An arginine on a surface loop, flanked by methionine and alanine, marked the site studied on this bacterial glutaredoxin domain-containing protein. The binder was a helical minibinder of 74 residues. All structures and outcomes here were computed by structure prediction, and none was measured at the bench.

Target sequence: MSTEQFPHRIVILPARRCRRSRKIMQYLDERGIPYTRIPLETDEGVAIAQRYNMRASPGILVDGVSHNPFEILDPDRCRVDEEKARALFGPHRGQ

Starting binder: SLDGLTPEQIAALANPYMQFVYRQALNGKISLEEAKKKLKKLLKIMKKYAPDYADLSKIRIEYMIRQIAKALAQ

Structure prediction before any mutation:
């Protein structure tokens, strides 16, 4: 139960014509991982980006915590790093 | 200057500057035209020195320009 009141623990704030946004959503879609999509170009998207002081697209929230998309992208910034993405988006097990 | 700052640090400094220009325009301290000039100049700096962070900056700047225009038309 988050004070943010999002339907899913993962929230993606994509930008139009953003390859990183598309690749990250594609990663989640391909694996059946549910997420809430709030485009950055909407009033709601801008308000969230400002609240969490987001600096890069896409915005990413996991359990109410903002994450920089570069945390899960490989060095060329266009490819999702499997290990890092699994650690971020996966279930909180195996601690 | 911007020497010695990482792209992420540049983006972090850009956010409060955007907010400052935005508030100046909403309070009538600068015109819409002056605000547009300052914000578009910032976007050019972001594209040059912090390109990976420029997409979100562009979205926020375009939103701010629209909101200033809306507020001043009232």
């Amino acid at each position: 139960m988050s004070t943010e009141q999002f339907p899913h623990r993962i929230v993606i704030l994509p930008a139009r014509r953003c390859r990183r946004s598309r690749k990250i959503m594609q990663y989640l879609d391909e694996r059946g991982i549910p997420y809430t999509r709030i485009p950055l170009e909407t009033d709601e998207g801008v308000a969230i980006a400002q609240r969490y002081n987001m600096r890069a697209s896409p915005g990413i929230l996991v359990d109410g915590v903002s994450h920089n998309p570069f945390e899960i992208l490989d060095p060329d910034r266009c490819r999702v790093d499997e290990e890092k993405a699994r650690a971020l988006f996966g279930p909180h097990r195996g601690q | 200057s911007l020497d010695g700052l990482t792209p992420e640090q540049i983006a972090a400094l850009a956010n409060p500057y955007m907010q400052f220009v935005y508030r100046q325009a909403l309070n009538g301290k600068i015109s819409l035209e002056e605000a547009k000039k300052k914000l578009k100049k910032l976007l050019k700096i972001m594209k040059k020195y912090a390109p990976d962070y420029a997409d979100l900056s562009k979205i926020r700047i375009e939103y701010m320009i629209r909101q200033i225009a809306k507020a001043l038309a009232q």

The binder's first helix lay against that arginine, target Arg55, while its third ran from target Phe70 past Leu40 to Val46. Each design was built on the best so far, the incumbent, and compared with it. Swapped residues always belong to the binder.

The first design put aspartate in place of Tyr53, which rested on target Arg55, Ala56 and Phe70. The substitution sharply reduced predicted affinity, and no reliable pose emerged. A short carboxylate probably could not replace the ring's broad packing surface.

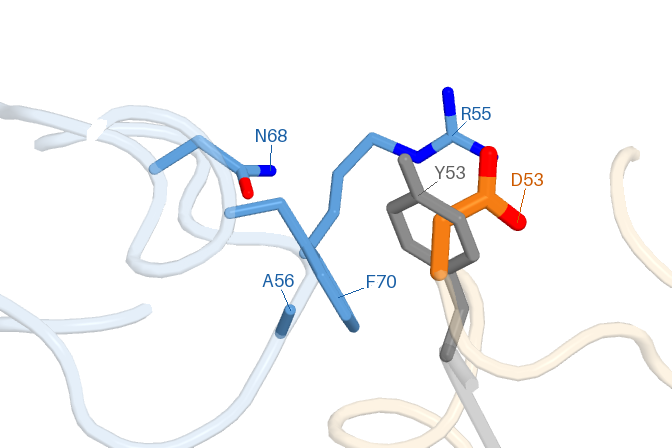
Aspartate in place of Tyr53 near target Arg55, Ala56 and Phe70, with the old side chain gray, the new one orange and target residues blue. In every panel, a dashed line is a polar contact in that particular model; some don't hold up in repeat predictions, and the text doesn't count them.

Next came glutamate in place of Ala12, phenylalanine in place of both Asn15 and Leu56, and lysine in place of Arg66. Ala12 had touched target Arg55, Asn15 had hydrogen-bonded to Asn53, Leu56 had filled a patch formed by Leu40, Met54, Arg55 and Ala56, and Arg66 had grazed Glu41. Relative to the incumbent, the set weakened the modelled association. Phe56 covered more surface, but the bond to target Asn53 and Glu8's salt bridge to target Arg55 vanished, perhaps outweighing that gain.

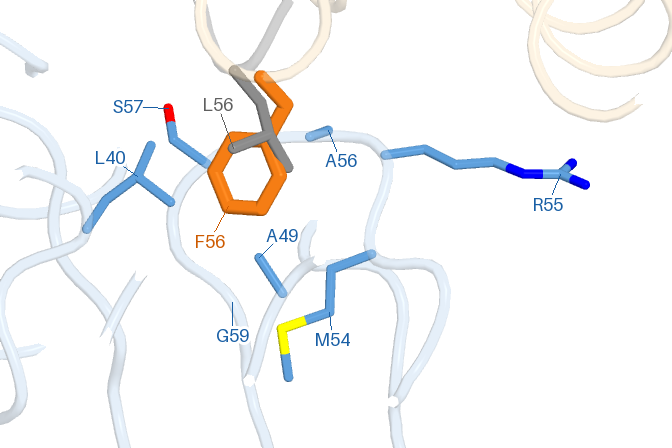
Phenylalanine in place of Leu56 among target Leu40, Ala49 and Met54 to Ser57.

Aspartate in place of Glu8, in the first helix, shortened a side chain paired with target Arg55. The swap appeared to improve predicted binding, and this design became the incumbent. Asp8 kept the salt bridge, packed against the arginine and hydrogen-bonded to target Asn68, while Asn15 gained a bond to the target's Met54 backbone. The shorter acid may have seated the helix more closely.

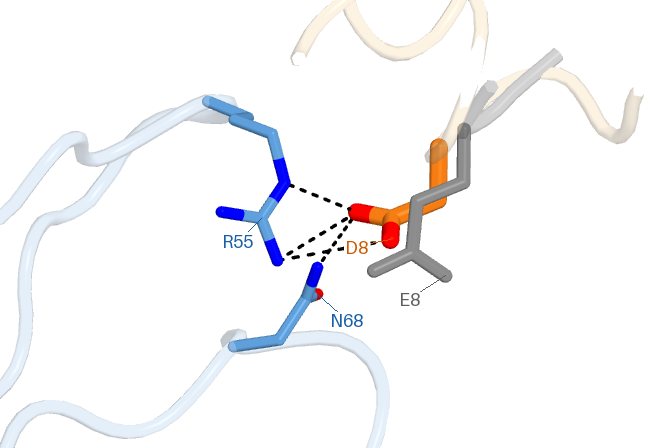
Aspartate in place of Glu8 beside target Arg55 and Asn68.

The following design had arginine in place of Ala12, glutamine in place of Asn15, tyrosine in place of Gln19 and phenylalanine in place of Tyr63. Ala12 and Gln19 had only brushed the target, Asn15 had bonded to its Asn53 and Met54, and Tyr63 had lain on its Asp43 and Val46. The substitutions reduced predicted affinity. Arg12 brought positive charge close to target Arg55, and Gln15 missed the backbone bond; either could have contributed.

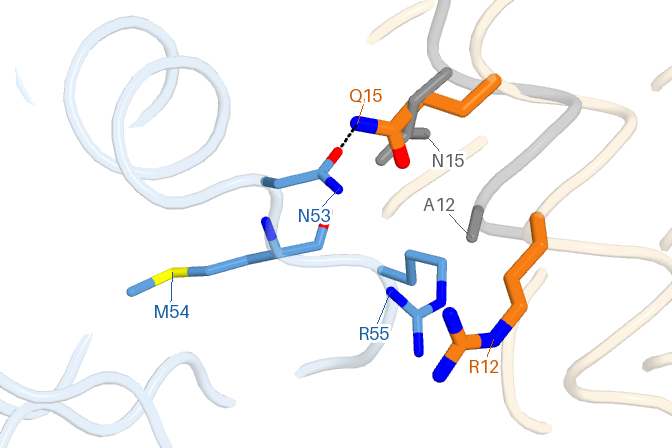
Glutamine in place of Asn15 and arginine in place of Ala12, near target Asn53, Met54 and Arg55.

Glycine in place of Asp8, asparagine in place of Gln19, arginine in place of Tyr53 and alanine in place of Leu56 went in together. All but the peripheral Gln19 had contacted target Arg55. The modelled association was greatly weakened, leaving no dependable pose. Stripping charge pairing and packing from the same loop was the likely cause.

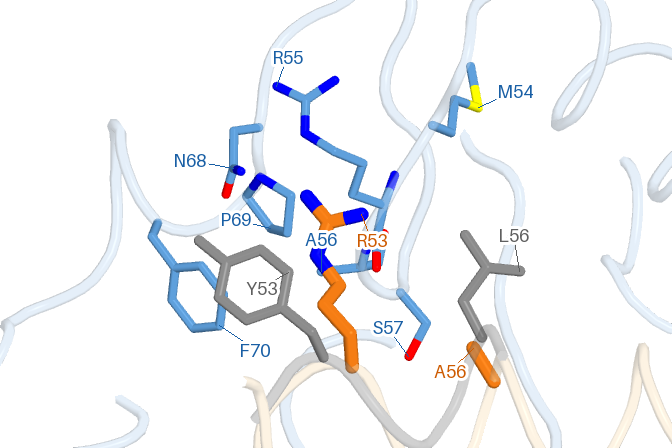
Arginine in place of Tyr53 and alanine in place of Leu56, overlaid on the earlier pose near target Met54 to Ser57 and Phe70.

Arginine in place of Leu56 changed only the residue on the target's Leu40 and Met54 patch. It appeared to impair predicted binding severely, and the binder could not be placed with confidence. Burying a positive charge on a greasy surface beside target Arg55 was presumably costly.

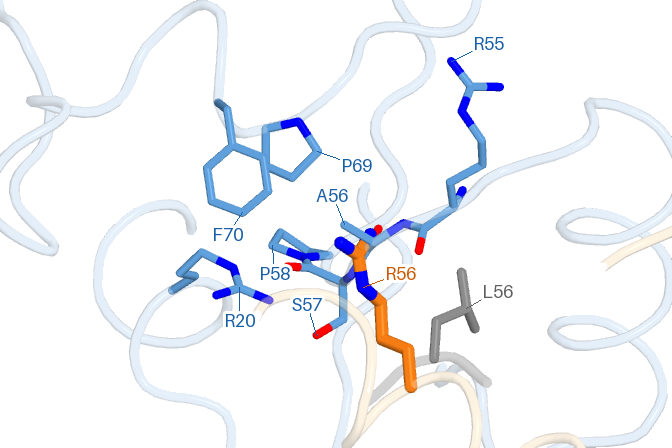
Arginine in place of Leu56, overlaid on the earlier pose near target Arg55, Ala56 and Ser57.

Another design combined isoleucine in place of Leu56, tyrosine in place of Ile59 and phenylalanine in place of Tyr63. Leu56 had occupied the greasy patch, Ile59 had touched target Ala15, Leu40 and Glu41, and Tyr63 had covered Asp43 and Val46. The substitutions lowered predicted affinity. Ile56 still packed and Tyr59 bonded to target Glu41, but Asp8 and Asn15 lost their bonds to target Asn68 and Met54, suggesting that the first helix had shifted.

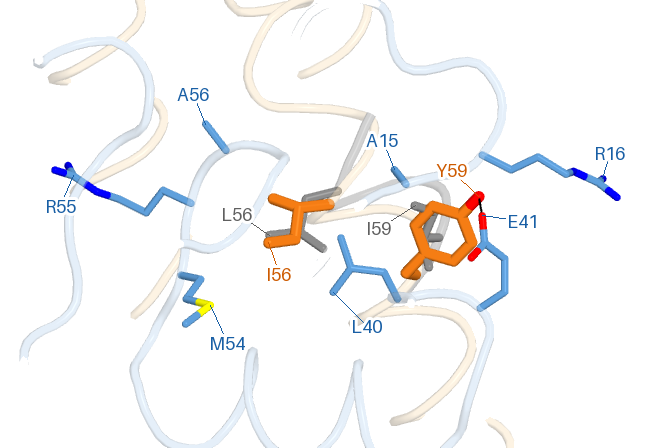
Isoleucine in place of Leu56 and tyrosine in place of Ile59, near target Leu40, Glu41 and Met54.

Histidine in place of Asp55, phenylalanine in place of Leu56 and methionine in place of Arg60 remodelled the third helix. Asp55 had paired with target Arg20 and bonded to Ser57, Leu56 had sat on the patch, and Arg60 had leaned on Gln50. The swaps strengthened the modelled association and were all carried forward. His55 bonded to the target's Arg16 backbone, Phe56 reached its Ala49, and Met60 spread over its Val46, Ala49 and Gln50. Broader nonpolar packing plausibly helped, though no swap could be credited alone.

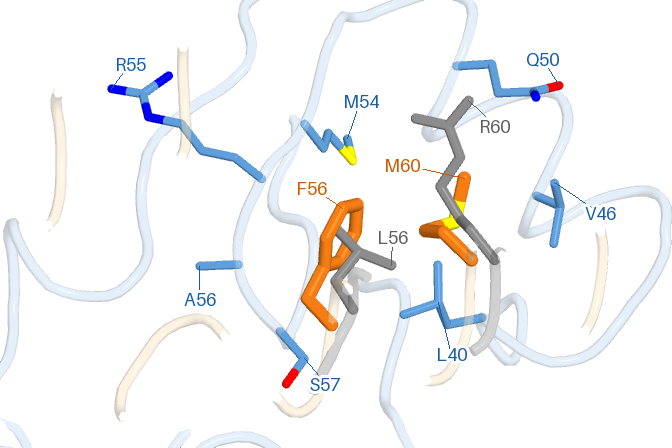
Phenylalanine in place of Leu56 and methionine in place of Arg60, against target Leu40, Val46, Gln50 and Met54.

Then came lysine in place of both Tyr22 and Gln67, tyrosine in place of Ser57 and histidine in place of Tyr63. Of these, only Tyr63 had made firm contact, bonding to target Asp43 and packing there and on Val46. The set appeared to improve predicted binding and became the incumbent. His63 kept the bond and the Val46 contact, and the lysines made little or no contact. Tyr57 now lay against target Arg55, possibly useful because aromatic rings pack well on arginine.

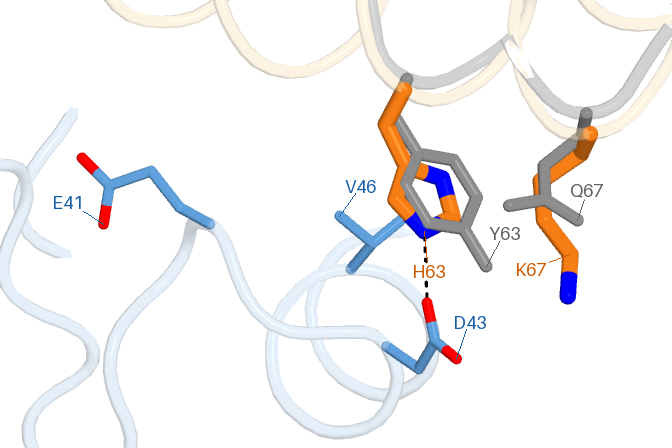
Histidine in place of Tyr63 and lysine in place of Gln67, near target Glu41, Asp43 and Val46.

The next swaps were serine in place of Asn15, aspartate in place of His55, valine in place of Phe56 and tyrosine in place of Ile59. Asn15 had bonded to target Asn53 and Met54, His55 to Arg16, and the other two had shared Leu40. The substitutions greatly reduced predicted affinity. Ser15 made no lasting contact, and Val56 fell short of target Leu40, Ala49 and Met54. New salt bridges elsewhere apparently did not compensate.

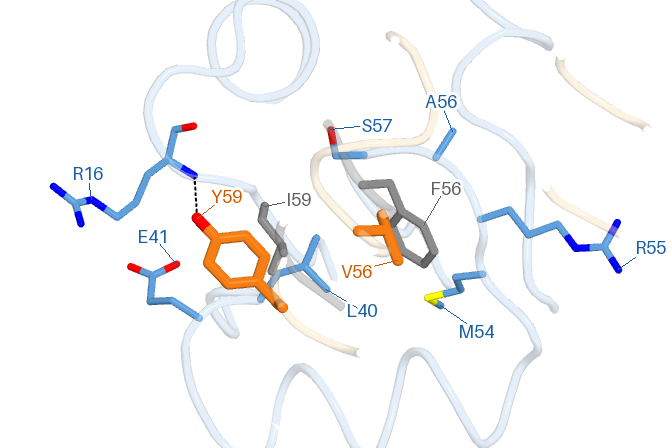
Valine in place of Phe56 and tyrosine in place of Ile59, near target Arg16, Leu40 and Met54.

Serine in place of Asn15 was also tried with tryptophan in place of Phe56 and isoleucine in place of His63, altering the contacts with target Asn53, the greasy patch and Asp43, respectively. The modelled association weakened markedly. Trp56 reached target Gly59 and bonded to the Met54 backbone, but Met60 left target Ala49 and Gln50, and the hydrogen bonds from positions 15 and 63 disappeared. Those losses may have outweighed the larger ring.

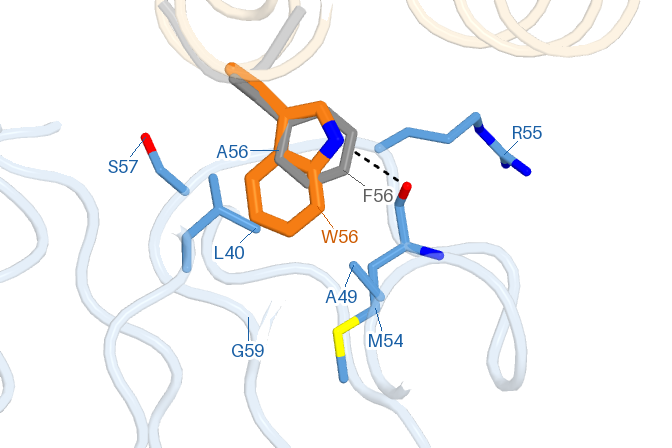
Tryptophan in place of Phe56 among target Leu40, Ala49, Met54 and Gly59.

Glutamine in place of Asp8, phenylalanine in place of Asn15 and tyrosine in place of His63 changed the partners of target Arg55, Asn53 and Asp43, respectively. They appeared to impair predicted binding badly. Tyr63 made extensive contact around target Asp43, yet Gln8 could form no salt bridge and Phe15 no side-chain hydrogen bond. The first helix had probably lost its anchors.

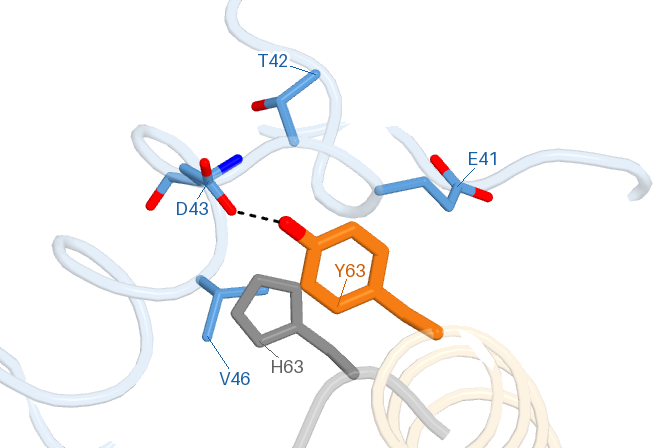
Tyrosine in place of His63 beside target Glu41, Thr42, Asp43 and Val46.

Leucine in place of His55 replaced the residue bonded to the target's Arg16 backbone. The substitution was roughly neutral for predicted affinity, and His55 stayed. Leu55 packed against target Cys18 instead, so the bond seemed exchangeable for nonpolar contact.

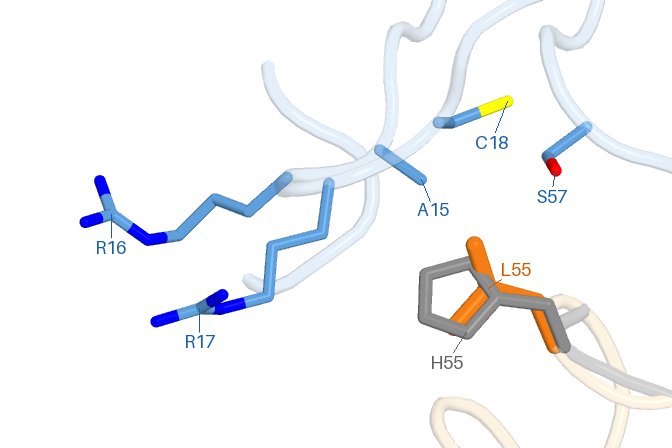
Leucine in place of His55 near target Arg16, Arg17 and Cys18.

Tyrosine in place of Asp52 changed a residue that paired with target Arg77, touched Phe70 and bonded through its backbone to Arg20. It scarcely altered the modelled association and was not adopted. Tyr52 kept the backbone bond and Phe70 contact and reached target Pro75 and Asp76, which may have offset the lost salt bridge.

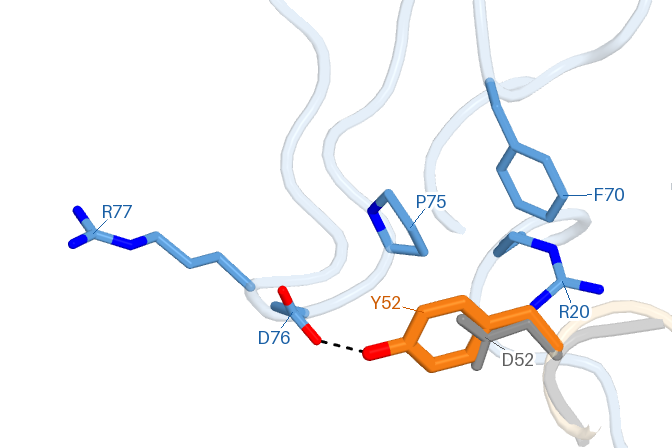
Tyrosine in place of Asp52 among target Arg20, Phe70, Pro75, Asp76 and Arg77.

A further design had lysine in place of Asp52, phenylalanine in place of Tyr53 and leucine in place of both Phe56 and Ile59. The original residues had spanned the target from Arg77 and Phe70 to Leu40. The set appeared to impair predicted binding heavily. Lys52 lost the salt bridge, Phe53 left target Phe70, and both Leu56 and Met60 lost target Ala49. Several small losses probably added up.

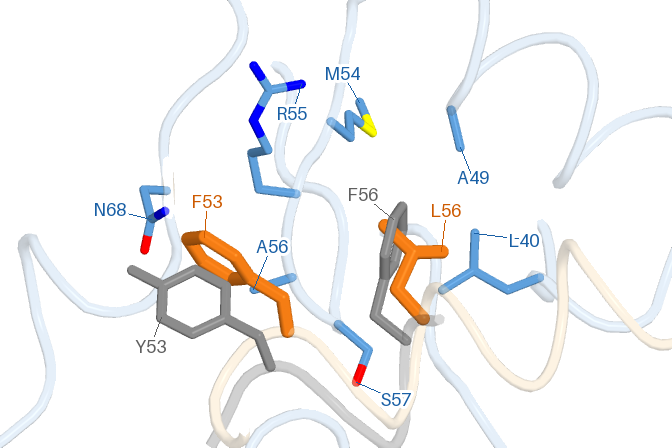
Leucine in place of Phe56 and phenylalanine in place of Tyr53, near target Leu40, Ala49, Arg55 and Ala56.

Glutamate in place of Asp8, phenylalanine in place of Asn15 and leucine in place of Phe56 changed the residues holding target Arg55, Asn53 and the patch. The substitutions steeply reduced predicted affinity. Glu8 disengaged, Phe15 only skimmed the surface, and Met60 lost its packing beside the smaller Leu56, suggesting that both helices had loosened.

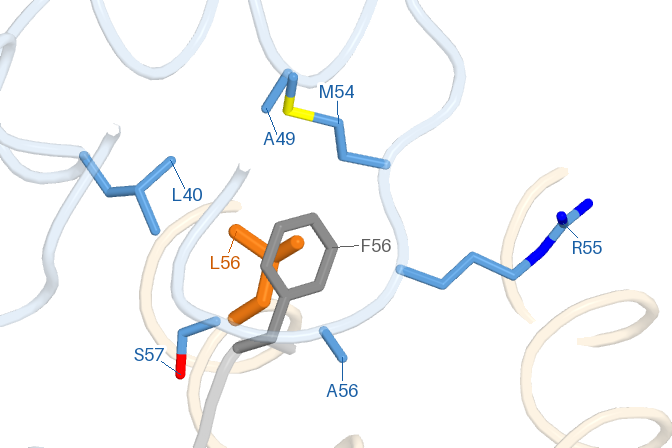
Leucine in place of Phe56 against target Leu40, Ala49 and Met54 to Ser57.

The best design overall was therefore the incumbent carrying Asp8, Lys22, His55, Phe56, Tyr57, Met60, His63 and Lys67. It had a confidently modelled interface and was predicted to bind far better than the start.

Final binder: SLDGLTPDQIAALANPYMQFVKRQALNGKISLEEAKKKLKKLLKIMKKYAPDYAHFYKIMIEHMIRKIAKALAQ

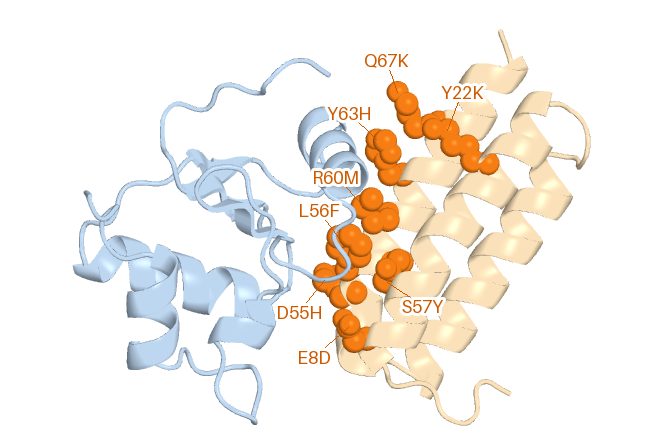
The final complex, with the target pale blue, the binder pale orange and side chains differing from the start as orange spheres.

For this target, the predictions favored surrounding its Arg55 with a short acid at binder position 8 and tyrosines at 53 and 57. They favored nonpolar packing over its Leu40, Val46, Ala49 and Met54 from binder Phe56, Ile59 and Met60, edged by hydrogen bonds from Asn15 and His63. Much of this rested on combined swaps, including the observation that every design replacing Asn15 fared worse. Positions 52 and 55 each tolerated a quite different side chain. The clearest things to avoid were aspartate at 53 and arginine at 56, with weaker evidence against shrinking position 56 or adding positive charge beside target Arg55.